The target is the citrate-binding protein-like protein of Punica granatum.

Target sequence: MDYIQGLDYLSGVWQLEGHAFVPNGTSRAIIVQIHGGEQHATTLILRINEGDVHYYLRDLVVVDVYDRWFRVNIIHEMDEETEMVFFDGVQKLVTEDCGPGDLFFKCGVYAAPPNVSYYLESRWRDIKIYKK

Starting minibinder sequence: MEPLSDNLEVILRIVKEGGRLKMRVIQIDPDGNEKDIEPFSGPPRKLLALELQPEDGKLKLKFVVEDVDEEEEEE

Here is the predicted structure of the unmutated complex.
Amino acid sequence: MDYIQGLDYLSGVWQLEGHAFVPNGTSRAIIVQIHGGEQHATTLILRINEGDVHYYLRDLVVVDVYDRWFRVNIIHEMDEETEMVFFDGVQKLVTEDCGPGDLFFKCGVYAAPPNVSYYLESRWRDIKIYKK
Amino acid sequence: MEPLSDNLEVILRIVKEGGRLKMRVIQIDPDGNEKDIEPFSGPPRKLLALELQPEDGKLKLKFVVEDVDEEEEEE
Repeated sequence: MDYIQGLDYLSGVWQLEGHAFVPNGTSRAIIVQIHGGEQHATTLILRINEGDVHYYLRDLVVVDVYDRWFRVNIIHEMDEETEMVFFDGVQKLVTEDCGPGDLFFKCGVYAAPPNVSYYLESRWRDIKIYKK
Repeated sequence: MEPLSDNLEVILRIVKEGGRLKMRVIQIDPDGNEKDIEPFSGPPRKLLALELQPEDGKLKLKFVVEDVDEEEEEE
């Protein structure tokens, strides 16, 4: 039996928990997102810029995360169309999602403009996904 | 609800050289053993990501190299 279920999530409450480390020098890169929307490709983007984390491009979420491990928790309550982001256990963002889709979490270090950083890196450990 | 988890540490690294991206994924197991996946090389707008896939009661980590979507691009 082919298993397709578990690649994407469609409903319910989903949470990503992970510990991340971004060395100084990595900038203007996406470090974590929720991807796969029907009308928008993404419903959450967290981007690092000079040590600070932003929601999409401009909305500051947390400052000064370089060169230390930090815990990030992202809770997506799909029926409530609400996304919540926690850094080190402290809620830093509550926002409306960008619509439904076959959604999944992505993390990494990507989408930086070609001339911004010579060296891009993120590290991830203790990644957990919870489903309600 | 019980979590789906993976005990790996994963390092995602991109180095920009000569107009190209060189991308590496390094997995470190709990015993400290490293697994270095061969680097990808490509044009500057590619991305390296870890997709998190809950399957069969496990969390699978899928490494992908994809084009950047418009919503992922900066201005």

All structures and binding outcomes here are computed predictions, not measurements.

Problem: How does S5N/L8V/V10M/E74L compare with the starting design?

Solution: It is expected to be a much weaker binder, and the starting design remains the incumbent. No reliable complex emerges. Binder Glu74 forms salt bridges with target Arg28 and Arg47, which leucine cannot do, though the loop and first-strand edits may share the blame.

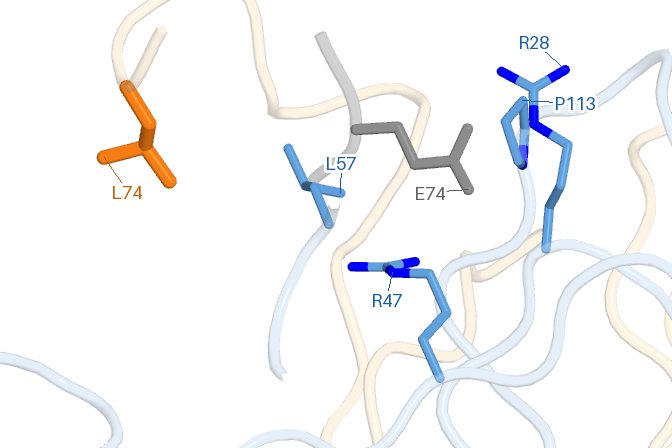
E74L, overlaid on the earlier pose near target Arg28, Arg47, Leu57 and Pro113, with the old side chain gray, the new one orange and target residues blue. The close-ups each come from a single predicted structure, whose polar contacts are dashed; the text goes by what most predictions agree on, which may be fewer bonds.

Problem: What does I11A/D56R/E71R do?

Solution: A weaker binder is expected. In the binder's helix, arginine loses Glu71's hydrogen bonds to target His40, Ala41 and Thr42. In its first strand, the smaller Ala11 still meets target Arg123 but no longer Glu121. Position 56 stays off the interface.

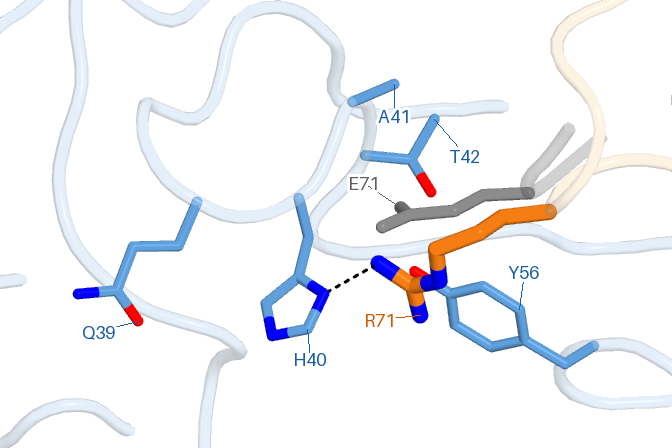
E71R beside target His40, Ala41 and Thr42.

Problem: How does L59I/V68R/E72L/E74M fare?

Solution: This mutant is expected to be a much weaker binder. Its placement is uncertain, so only the old contacts offer clues. Hydrophobic replacements cannot reproduce the hydrogen bond from binder Glu72 to target Gln33, or Glu74's salt bridges.

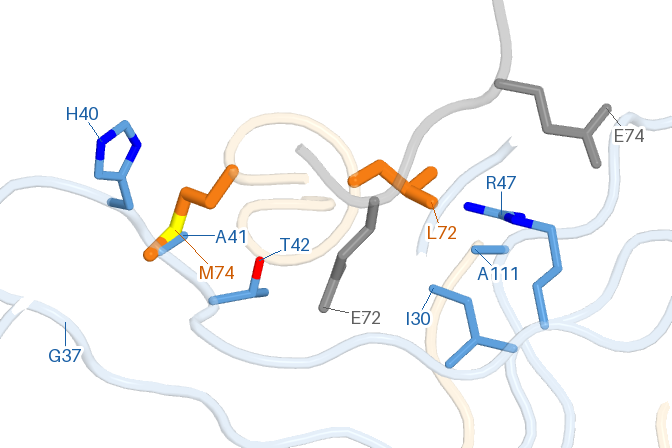
E72L/E74M, overlaid on the earlier pose near target Ile30, Thr42 and Arg47.

Problem: What follows from R13V/I14K/E55Q/E71R?

Solution: The expectation is a much weaker binder, with no dependable pose. Lysine puts a charge where binder Ile14 lies against target Val109 and Leu120, a likely mismatch. The salt bridge from binder Arg13 to target Glu121 is also sacrificed.

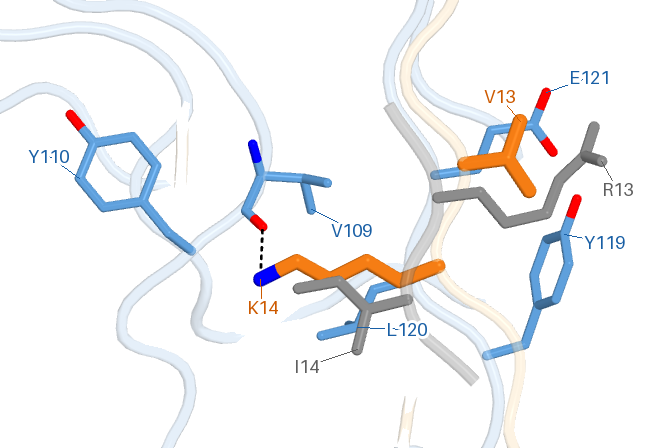
R13V/I14K near target Val109, Tyr119, Leu120 and Glu121.

Problem: Does P3E/R45G change the prediction?

Solution: It is expected to be an equally good binder, roughly, and the incumbent stays. In the binder's opening loop, Glu3 turns proline's contact with target Lys128 into a salt bridge and still touches Tyr130. Exposed ion pairs often add little, because water competes for them. Position 45 has no lasting contact either way.

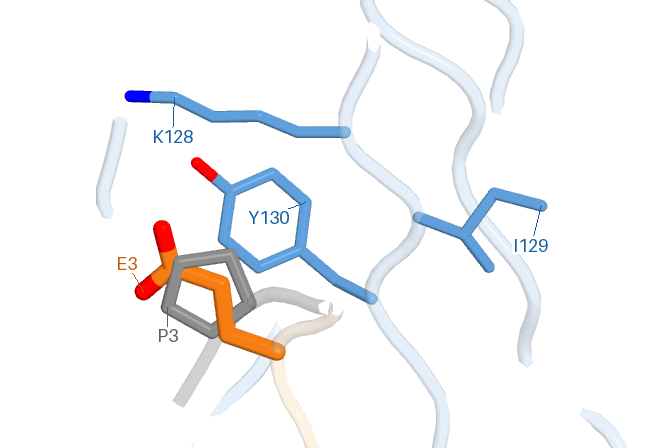
P3E beside target Lys128 and Tyr130.

Problem: What is the effect of L59P/E75Q?

Solution: A much weaker binder is expected, and the complex cannot be placed reliably. Leu59, in the binder's fifth strand, rests on target Ile127 and Ile129. Proline is shorter and lacks a backbone NH, so it may disrupt both contact and strand. Terminal Glu75 only grazes target Leu57.

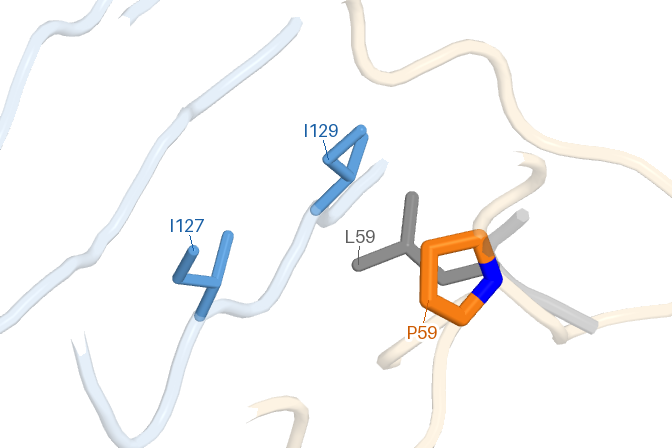
L59P near target Ile127 and Ile129.

Problem: Where does L47K/A49V/E75Q stand?

Solution: It is expected to be a stronger binder and becomes the incumbent. In the binder's fourth strand, Val49 keeps alanine's contact with target Tyr110 and also reaches Lys106. Binder Lys47 still meets Tyr110, although its charge sits near Lys106, and Gln75 has no stable partner. Valine's extra bulk and preference for strands may help, but its effect is not isolated.

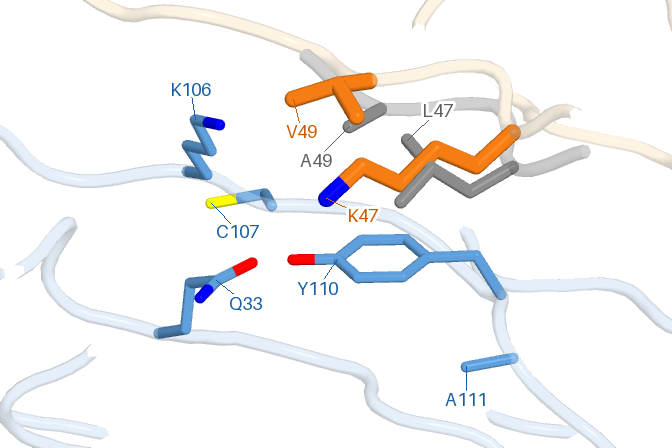
L47K/A49V beside target Lys106 and Tyr110.

Problem: How does L4E/E71R compare with this incumbent?

Solution: The mutant is expected to be a weaker binder. Binder Glu4 gains a salt bridge to target Lys128, but the loop slips: backbone bonds to target Ile129 and Ile127 pass from binder positions 4 and 6 to 3 and 5. Arg71 again forfeits the glutamate's hydrogen bonds.

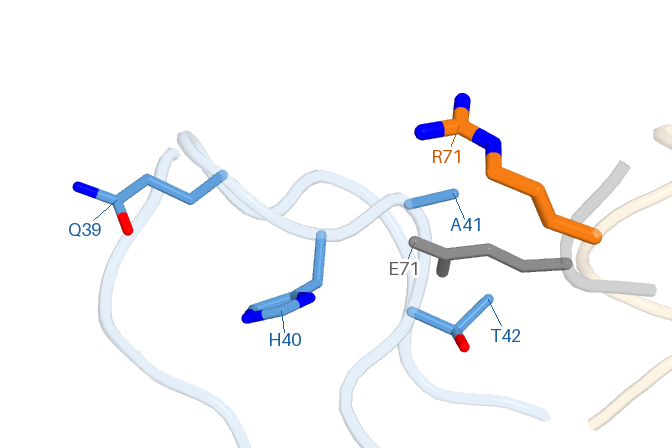
E71R near target His40, Ala41 and Thr42.

Problem: What comes of M1I/S5M?

Solution: Expect a much weaker binder. Binder Met1 nestles against target Leu10, Tyr130 and Lys132, whereas isoleucine only brushes that area. Binder Met5 reaches target Ile127, but the loop loses its backbone bonds to Ile127 and Ile129, which probably matter more.

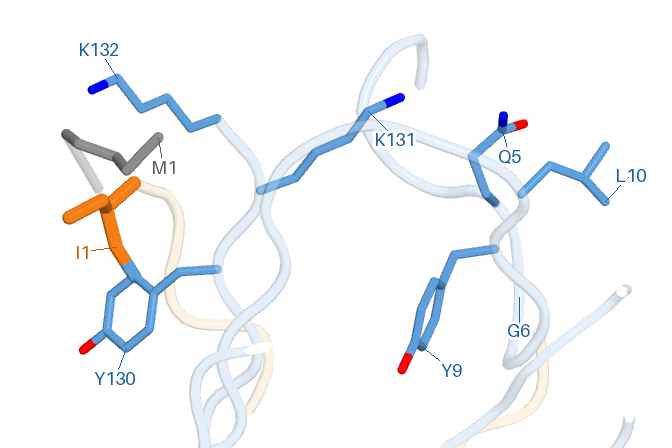
M1I near target Leu10, Tyr130 and Lys132.

Problem: How does L8Y/E9N/V49I/E66K perform?

Solution: It is expected to be a much weaker binder. Charge reversal at binder position 66, in the fifth strand, removes the salt bridge to target Lys106, and the shorter Asn9 loses target Trp69. Binder Glu71 also loses hydrogen bonds. Positions 8 and 49 keep similar contacts.

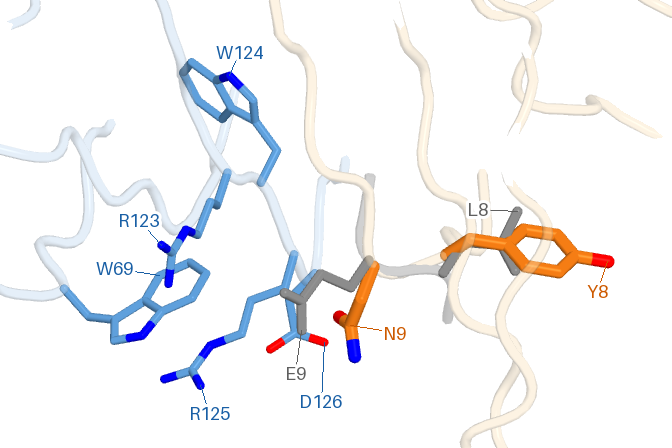
L8Y/E9N near target Trp69, Trp124 and Arg125.

Problem: What happens with R13L/L50M?

Solution: A stronger binder is expected, and both edits are carried forward. Flexible Met50, in the binder's fourth strand, retains the backbone bond to target Cys107 and extends to Trp124. Binder Leu13 lies along target Tyr119 and Glu121, giving up arginine's polar bonds but also its possible repulsion with Arg123. Either edit could contribute.

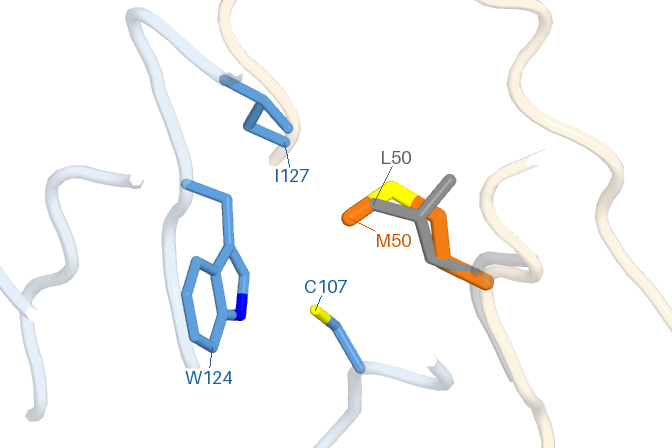
L50M beside target Cys107, Trp124 and Ile127.

Problem: What does L8D/E72Y/E74M bring?

Solution: This is expected to be a weaker binder. Binder Tyr72 leaves target Ile30, Gln33 and Arg47 for His40 and Ala41, and Met74 loses the arginine salt bridges. The binder's tail rearranges, apparently without compensating. Position 8 remains peripheral.

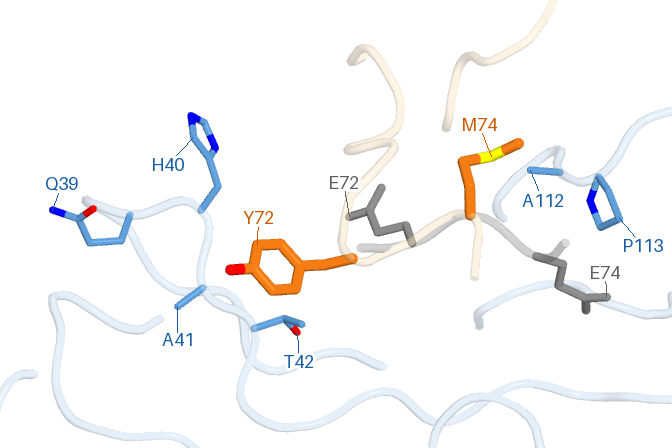
E72Y/E74M near target His40, Ala41 and Pro113, with the old binder overlaid on the new pose.

Problem: How does E2I/L13R affect the design?

Solution: The expected result is a weaker binder. Binder Arg13 recovers its bonds to target Tyr119 and Glu121. However, the opening loop shifts: binder Ile2 takes the backbone bond to target Ile129 from Leu4, and Pro3 leaves target Lys128 and Tyr130. That shift may be the cost.

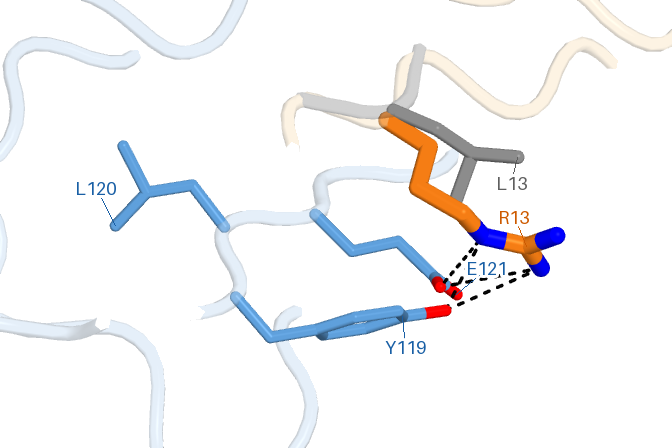
L13R beside target Tyr119 and Glu121.

Problem: What about D6M/L13R/E51I/L52P?

Solution: It is expected to be a stronger binder and takes over as incumbent. Binder Met6 keeps its backbone bond to target Ile127 and adds side-chain contact with Arg125 and Ile127. Binder Ile51 gives target Phe104 a hydrophobic partner, and Arg13 regains its polar bonds. Binder Pro52 retains only target Ile127, losing Leu16, Ile129 and the backbone bond to Phe105, so its contacts do not explain the gain.

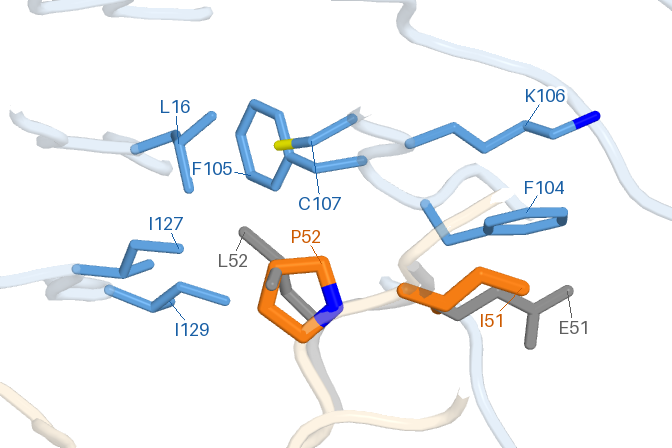
E51I/L52P near target Phe104, Phe105 and Ile127.

Problem: Does K16L/K62Q make a difference?

Solution: It is expected to be a comparable binder, so neither edit is kept. At the end of the binder's first strand, Leu16 loses lysine's hydrogen bond to target Ser117 but preserves backbone pairing and contact with Tyr118, which seems sufficient. Binder Gln62 scarcely meets the target.

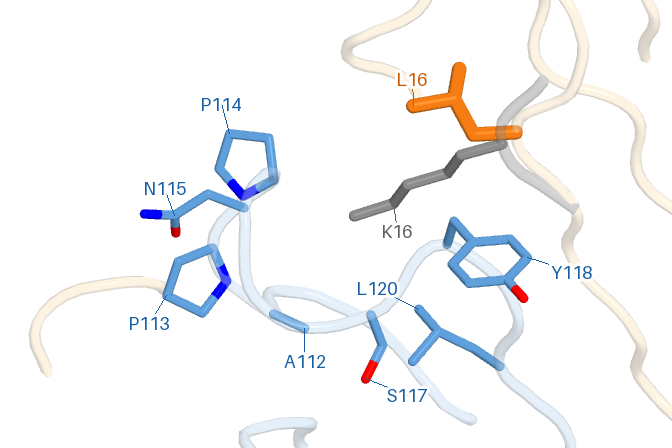
K16L beside target Ser117 and Tyr118.

Problem: How does P3E/V10T/M50L measure up?

Solution: A much weaker binder is expected, which the contacts explain poorly. Binder Glu3 again pairs with target Lys128, Thr10 keeps its backbone bond to target Trp124, and Leu50 matches methionine's contacts. Threonine's polarity may be unwelcome, and the binder's tail loses target Ala111 and Ile45.

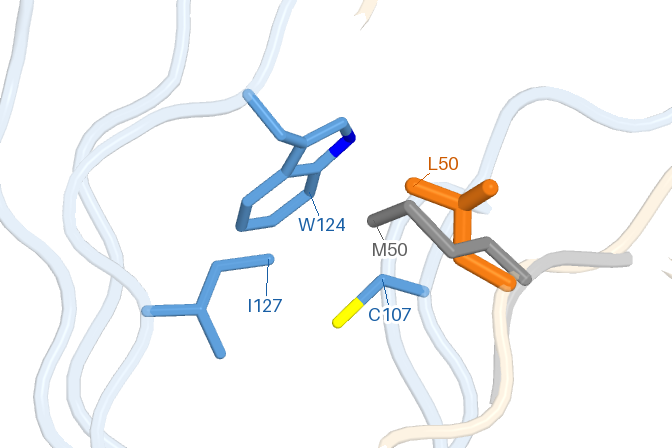
M50L near target Cys107, Trp124 and Ile127.

Problem: What results from E9M/I11K/P52M/E72Y?

Solution: It is expected to be a weaker binder. Binder Met52 adds contact with target Phe105 and Lys106, and Met9 keeps its partners. But binder Lys11 brings positive charge near target Arg123, and Tyr72 abandons target Ile30, Gln33 and Arg47, which plausibly outweighs the additions.

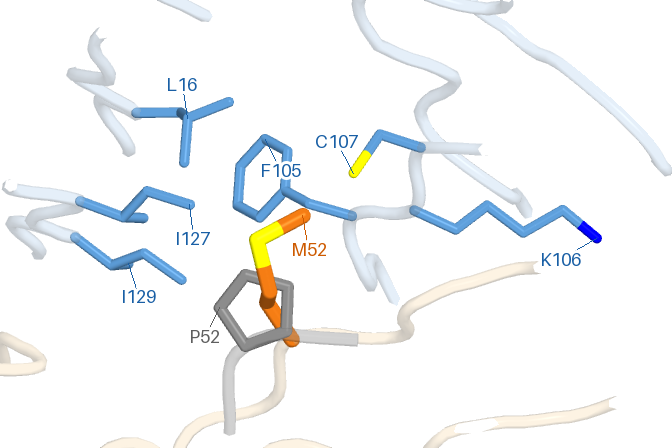
P52M near target Phe105, Lys106 and Ile127.

The best design carries D6M/L47K/A49V/L50M/E51I/L52P/E75Q, with Arg13 restored. It is expected to be a much stronger binder than the start, and its interface is predicted with confidence.

Final sequence: MEPLSMNLEVILRIVKEGGRLKMRVIQIDPDGNEKDIEPFSGPPRKKLVMIPQPEDGKLKLKFVVEDVDEEEEEQ

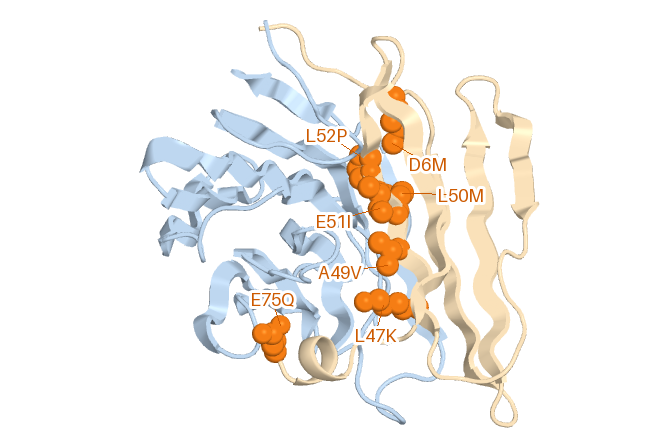
The final complex, with the target pale blue, the binder pale orange and side chains that differ from the start as orange spheres.

For this target, the predictions favor backbone pairing along its stretch from Tyr118 to Ile129, through binder positions 4, 6, 10, 12, 14 and 16, plus position 50 with target Cys107. They favor hydrophobic side chains around that pairing: binder Met6 and Leu59 at target Ile127, Ile14 at Leu120, Val49 at Tyr110, Met50 at Trp124 and Ile51 at Phe104. Binder position 13 accommodates arginine or leucine, and position 16 lysine or leucine. Glutamate appears suited to binder positions 66 and 72, facing target Lys106 and Gln33.

The predictions disfavor shifting the opening loop, placing proline at binder position 59, and introducing positive charge at 11, 14, 66 or 71. Mutants that replace the helix glutamates at 71, 72 or 74 all fare worse, although 71 and 74 have no steady contact in the final complex. Because every mutant combines edits, these preferences remain inferences.